User: An exposed phenylalanine sits in a loop of my target, a cupin type-2 domain-containing protein from Planctomycetota. How does this minibinder meet it?

Target: MIDLQQLTTDVAALPTETFDWGTLTWLCNSKLSPGAKQTVGLCHIHPGRGNPVHFHPNCEEVLHMLAGTGQHSFEGESIELRAGMTIRIPSGVKHNMTNACNEPIICLIAFNSGERETVFLT

Starting binder: GNELIFSPEDLSEEELEEMVERIYQKMLKVYEENPEDGVVTLEDLKEIKEEMREHFQEKLEQQQ

This is the structural model for those sequences.
């Protein structure tokens, strides 16, 4: 028998990790749903802040902008991302996003591993 | 969180190099499983490996 409640999460009931630059709330991963092959998170970046430069050695990331405008750095390149835009970040590519605006950034992040790995470079 | 974060804290020089190599092998595995991607080259992976090693070494020295 399939237990749909065990496969379902609600952001209102999930813990949020707080940093000086913003927040991360994991919506699905292998800890929340054993056997999951993907990670999905909700990320906020405060006005005037940015997350640390990092890369993921074991998976790629897809980042979709829900609100705000950010400058996404991708190795020696950068691009402005606004609501509705999506970027794919391959494994091993150092990246971060900064919010130079007065509005928060809200984005959805997805990874093709149930347990993403991270190396910080700052 | 629900992720594995690699940190050089409290590692010997030998343990640091083992960690760097392990991380590199994970990136190589992804690279080899996706030969049609074309965005990341083997040289790119070698460069980030060196940058990571240098960063980890600097962090380890700052623990002094």
């Amino acid at each position: 028998m399939i237990d749909l409640q065990q496969l379902t999460t609600d952001v209102a009931a999930l813990p949020t990790e707080t940093f000086d630059w913003g927040t991360l709330t994991w919506l699905c991963n292998s800890k929340l749903s054993p056997g999951a092959k993907q990670t999905v998170g909700l990320c906020h970046i405060h006005p005037g802040r940015g997350n640390p430069v990092h890369f993921h050695p074991n998976c790629e990331e897809v980042l979709h902008m829900l609100a705000g405008t950010g400058q996404h750095s991708f190795e020696g390149e950068s691009i402005e991302l606004r609501a509705g835009m999506t970027i794919r970040i391959p494994s091993g590519v150092k990246h971060n996003m900064t919010n130079a605006c007065n509005e928060p950034i809200i984005c959805l992040i997805a990874f093709n591993s149930g347990e993403r790995e991270t190396v910080f470079l700052t | 969180g629900n992720e594995l974060i690699f940190s050089p804290e409290d590692l010997s020089e030998e343990e640091l190099e083992e960690m760097v190599e392990r991380i590199y092998q994970k990136m190589l595995k992804v690279y080899e499983e996706n030969p049609e991607d074309g965005v990341v080259t083997l040289e790119d992976l070698k460069e980030i490996k060196e940058e990571m090693r240098e960063h980890f070494q600097e962090k380890l020295e700052q623990q002094q």

Advisor: The binder's two helices gather around that residue, the target's F55, while its short N-terminal strand pairs with the target's R116 to T118. All structures and binding outcomes here are computed, not measured.

User: True or false: relative to the start, F6D with E51Q would favor binding.

Advisor: False; the pair is predicted to disfavor it strongly. F6, just past the binder's strand, lies against the target's E117 and V119 and shares a backbone hydrogen bond with T118. Aspartate holds none of these. In helix 2, Q51 reduces a salt bridge with the target's K94 to a hydrogen bond. Either substitution could be responsible.

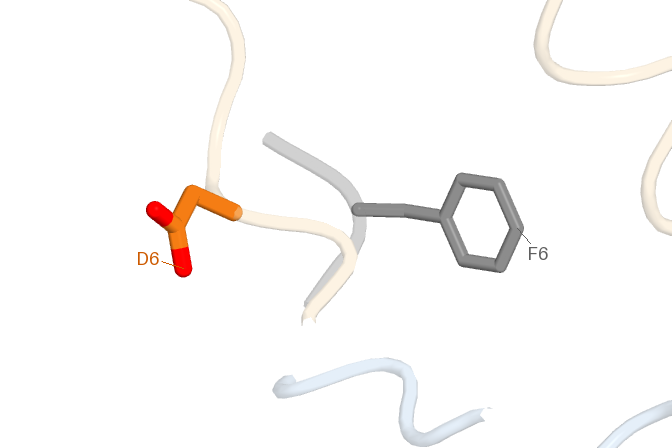
F6D, with the old binder laid onto the new pose, old side chain gray and new orange; target residues, blue in close-ups, are too distant to draw here. The close-ups each come from a single predicted structure, whose polar contacts are dashed; some don't hold up in repeat predictions, and the text doesn't count them.

User: Does the D37A, F56W variant gain or lose affinity?

Advisor: It loses a great deal of predicted affinity. Alanine removes the binder loop's salt bridge to the target's R88. W56 still meets the target's V119, but the binder's I48 leaves target F55. Lost charge pairing and added bulk are both plausible causes.

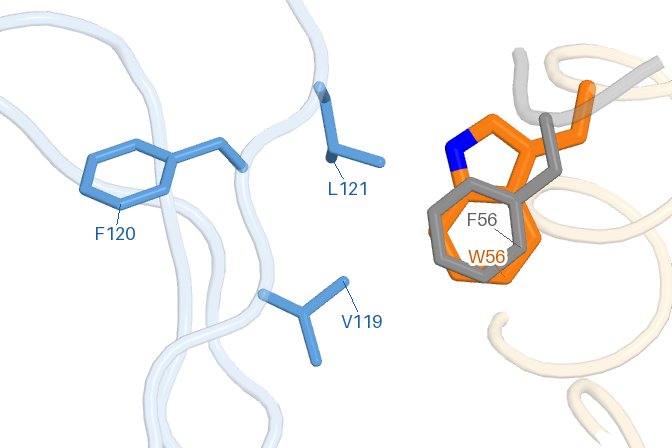
F56W beside the target's V119, F120 and L121.

User: Do I5L, M27S and I48L together affect binding?

Advisor: They seem to: modelled binding weakens sharply. L5 loses the target's F120. In helix 1, serine keeps hydrogen bonding to the target's P57 backbone but gives up methionine's nonpolar contact with F55, P57 and G92. L48 retains target F55 and K94 and adds G92, so I suspect the other substitutions more.

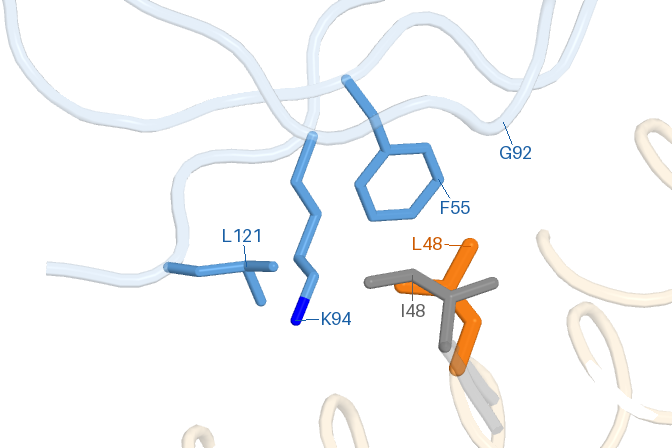
I48L with the target's F55, G92, K94 and L121.

User: True or false: F6S alone would favor binding.

Advisor: False; it is expected to disfavor binding heavily. Serine only grazes the target's F120, losing the ring's contacts with E117 and V119 and the backbone bond to T118. The binder's L4 also loses its backbone bond to target R116, suggesting that a large side chain at position 6 steadies the strand pairing.

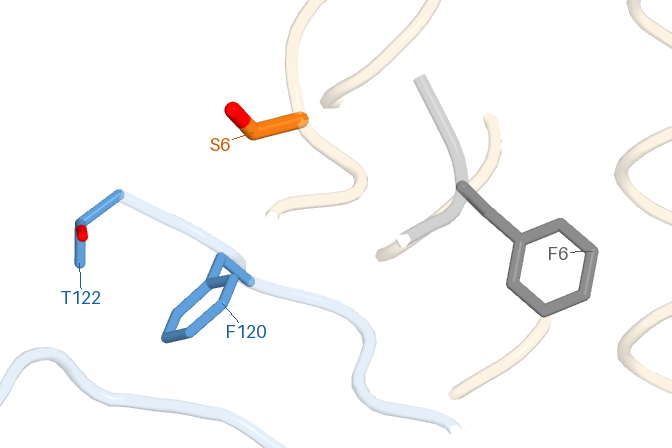
F6S near the target's F120 and T122, with the old binder laid onto the new pose.

User: Does I23A gain or lose affinity?

Advisor: It is predicted to lose a lot, and the complex can no longer be placed reliably. I23, in helix 1, covers the target's F55, P57 and V119. Alanine is probably too short to fill that hydrophobic patch, though the new contacts are unknown.

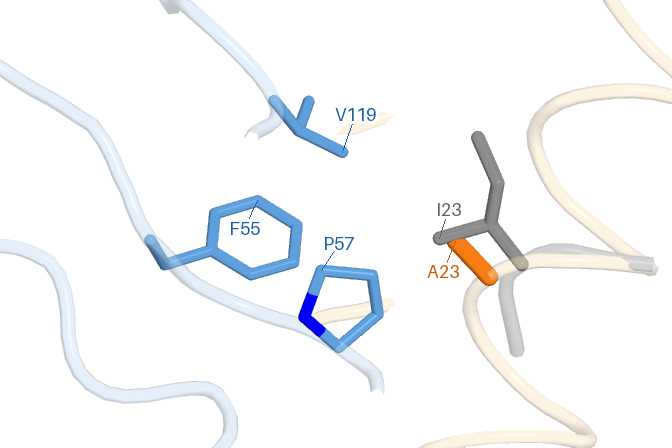
I23A with the target's F55, P57 and V119.

User: Does N2W affect binding?

Advisor: Apparently so: predicted binding becomes much weaker. Near the binder's N-terminus, N2 rests against the target's N29 and K31. Tryptophan leaves them and merely brushes E17 and R116, perhaps because its ring is too bulky for the original spot.

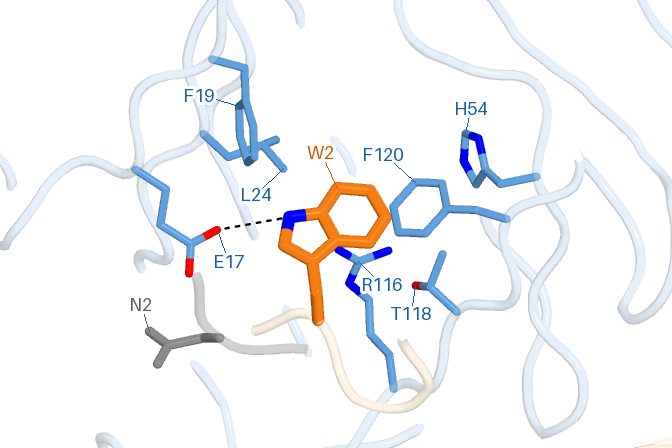
N2W near the target's E17, R116 and T118, with the old binder laid onto the new pose.

User: True or false: L4K would favor binding.

Advisor: True, by prediction, and this becomes the working design. Like leucine, lysine makes the strand's backbone bonds to the target's R116 and T118 and lies against E117. The contacts do not explain the gain, although a positive charge may suit the target's nearby E115 and E117.

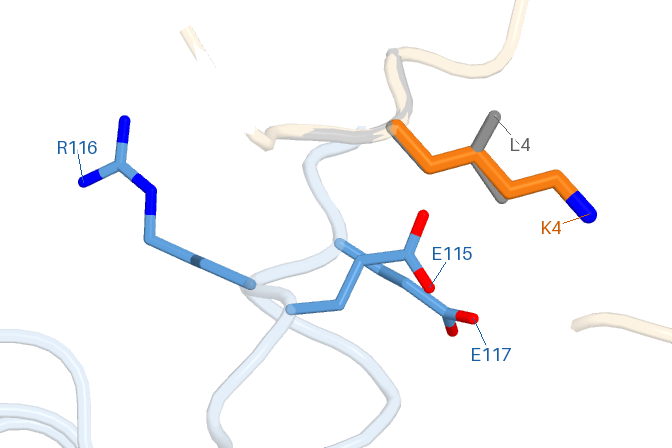
L4K beside the target's E115, R116 and E117.

User: Does adding I48F gain or lose affinity?

Advisor: It loses substantially in the prediction. In helix 2, isoleucine touches the target's F55 and K94, whereas phenylalanine meets E75 and G92 instead. The binder's E51 ends up near the like-charged target E75, and its M52 loses target V119. The rigid ring may be pushing the helix out of place.

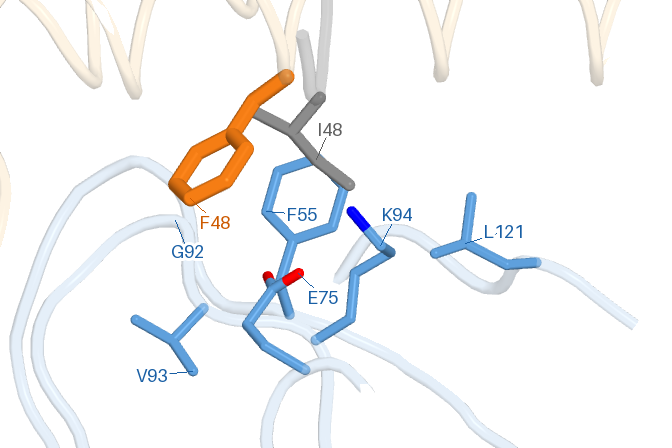
I48F among the target's F55, E75, G92 and K94.

User: Do I5V and I48R together affect binding?

Advisor: They seem to: computed binding improves, and both join the working design. V5 preserves contact with the target's F120. R48 keeps target F55 and K94, while adding a salt bridge to E75 and a hydrogen bond to the G92 backbone. Those additions plausibly outweigh K94's like charge, but neither substitution is tested alone.

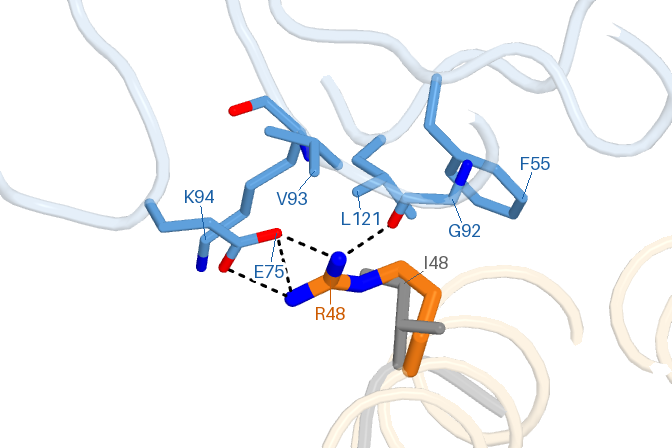
I48R among the target's F55, E75, G92 and K94.

User: True or false: relative to the working design, K4D, F6M and V40L would favor binding.

Advisor: False; modelled binding is far weaker. D4 gains a salt bridge to the target's R116 but loses its backbone bond there, and the binder's E3 loses its own bridge to that arginine. M6 keeps phenylalanine's contacts. In the binder's loop, L40 moves from target P90 to E75, G92 and V93. Competition between neighboring acids is one possible cause.

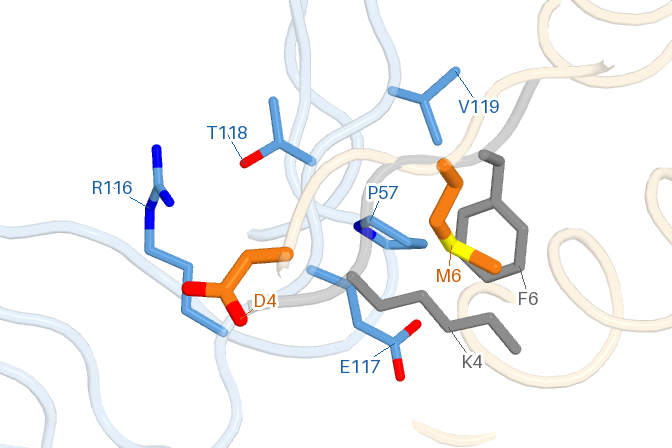
F6M and K4D along the target's R116, E117, T118 and V119.

User: Does E51M with H55N gain or lose affinity?

Advisor: Predicted affinity drops steeply. M51 touches the target's K94 and L121 but cannot form the salt bridge. The binder's N55, shorter than histidine, holds target L121 yet loses T122 and the hydrogen bond to the F120 backbone. Either loss could loosen helix 2.

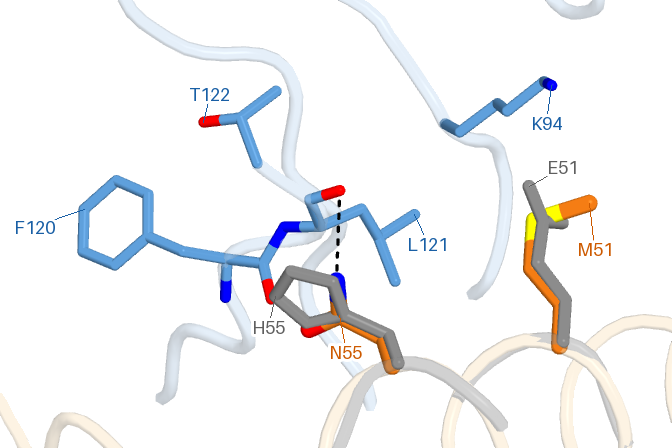
H55N and E51M with the target's K94, F120, L121 and T122.

User: Does K59T affect binding?

Advisor: It doesn't appear to in the prediction, so the working design keeps lysine. K59, late in helix 2, only skims the target's T122, and threonine makes no lasting contact. There seems little to lose here.

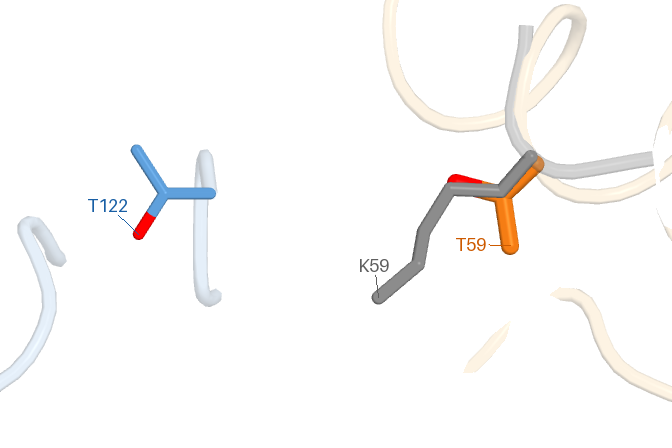
K59T near the target's T122.

User: True or false: E3I, V40A and K59L together would favor binding.

Advisor: False; they are predicted to disfavor it greatly. I3 gives up the salt bridge to the target's R116, A40 no longer reaches target P90, and L59 has no stable partner. Since position 59 tolerates threonine, the other substitutions are likelier culprits.

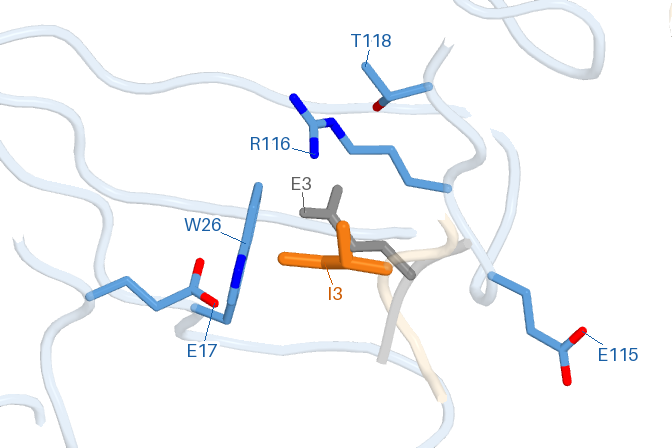
E3I near the target's E17, W26 and R116.

User: Does the K26M, R48Q, H55R variant gain or lose affinity?

Advisor: It loses much of its computed affinity. In helix 1, M26 stays against the target's P57 and E117 without lysine's salt bridge. Q48 keeps the bond to target G92 but loses the bridge to E75. The binder's R55 forfeits histidine's bonds to the target's F120 and L121 backbone. With so much polar pairing gone, no single cause stands out.

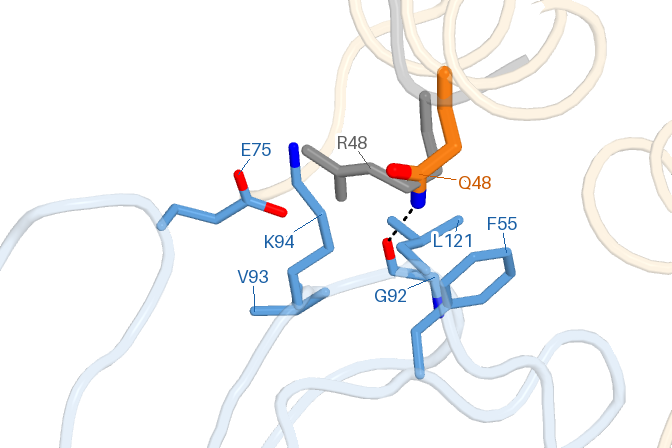
R48Q among the target's F55, E75, G92 and K94.

User: Does V30F affect binding?

Advisor: It seems to: predicted binding weakens, though less drastically than in the previous round. Valine in helix 1 nestles against the target's N58 and S91. Phenylalanine keeps S91 but trades N58 for C59 and E60, and its large ring probably suits this fairly polar edge less well.

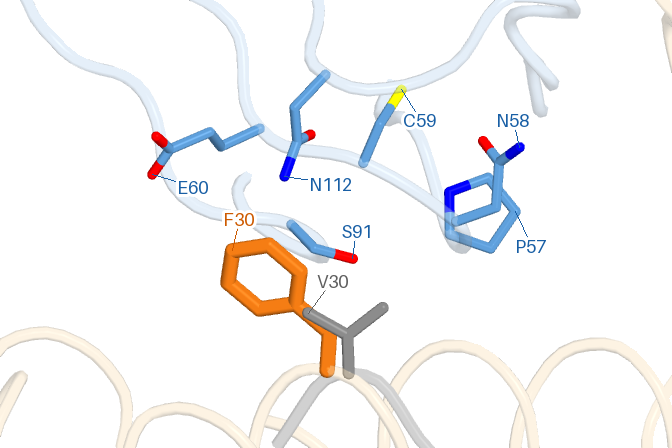
V30F with the target's N58, C59, E60 and S91.

User: True or false: N2P, E3N and F6Y together would favor binding.

Advisor: True, according to the prediction, and all enter the working design. P2 stays against the target's N29 and K31, exchanging hydrogen bonds to S30 and G114 for a backbone bond with R116. N3 gives up the salt bridge to target R116, but escapes the like charge of E17 and meets W26. Y6 keeps phenylalanine's contacts and adds a hydrogen bond to target E117. Better strand pairing and the new hydroxyl may both help, but the credit cannot be divided.

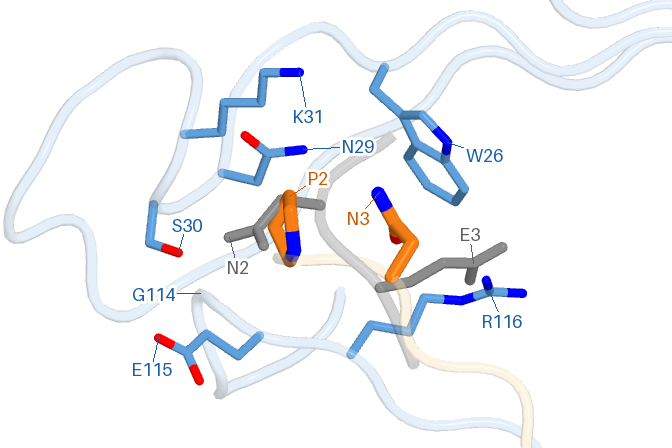
N2P and E3N with the target's W26, N29, K31 and R116.

User: Which design is best overall?

Advisor: That one, carrying N2P, E3N, L4K, I5V, F6Y and I48R. It is predicted to bind far better than the start, with a confidently modelled interface.

Its sequence: GPNKVYSPEDLSEEELEEMVERIYQKMLKVYEENPEDGVVTLEDLKERKEEMREHFQEKLEQQQ

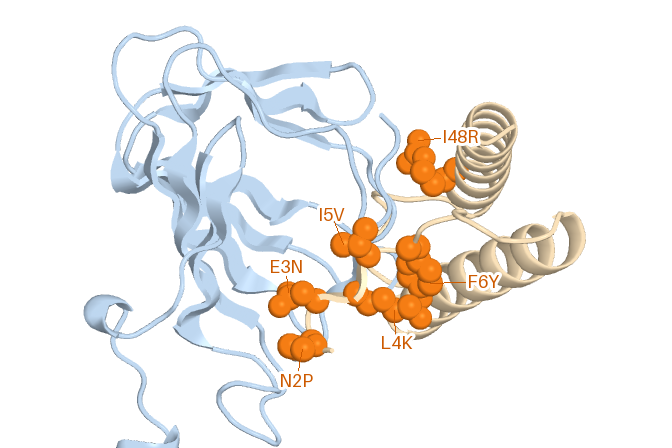
The whole final complex, target pale blue and binder pale orange, with side chains that differ from the start as orange spheres.

User: So what does this target want from a binder?

Advisor: The predictions favor hydrophobic cover over the target's F55, P57 and V119, supplied by the binder's I23, M27, M52 and F56, with I23 the best supported. They also favor a strand paired with the target's R116 and T118, with a compact residue at binder position 2, lysine at 4, a branched side chain at 5 and an aromatic ring at 6.

Around that core, the favored design pairs binder K26 with target E117, D37 with R88, R48 with E75 and E51 with K94. Its H55 bonds to the target's C-terminal backbone, and its V40 rests against target P90. That evidence comes from combined substitutions, so each individual contribution is uncertain. The bridge from binder position 3 appears dispensable, and position 59 looks tolerant.

The predictions argue against alanine at binder position 23, small polar residues at 6, and bulky aromatic rings at 2, 30 or 48.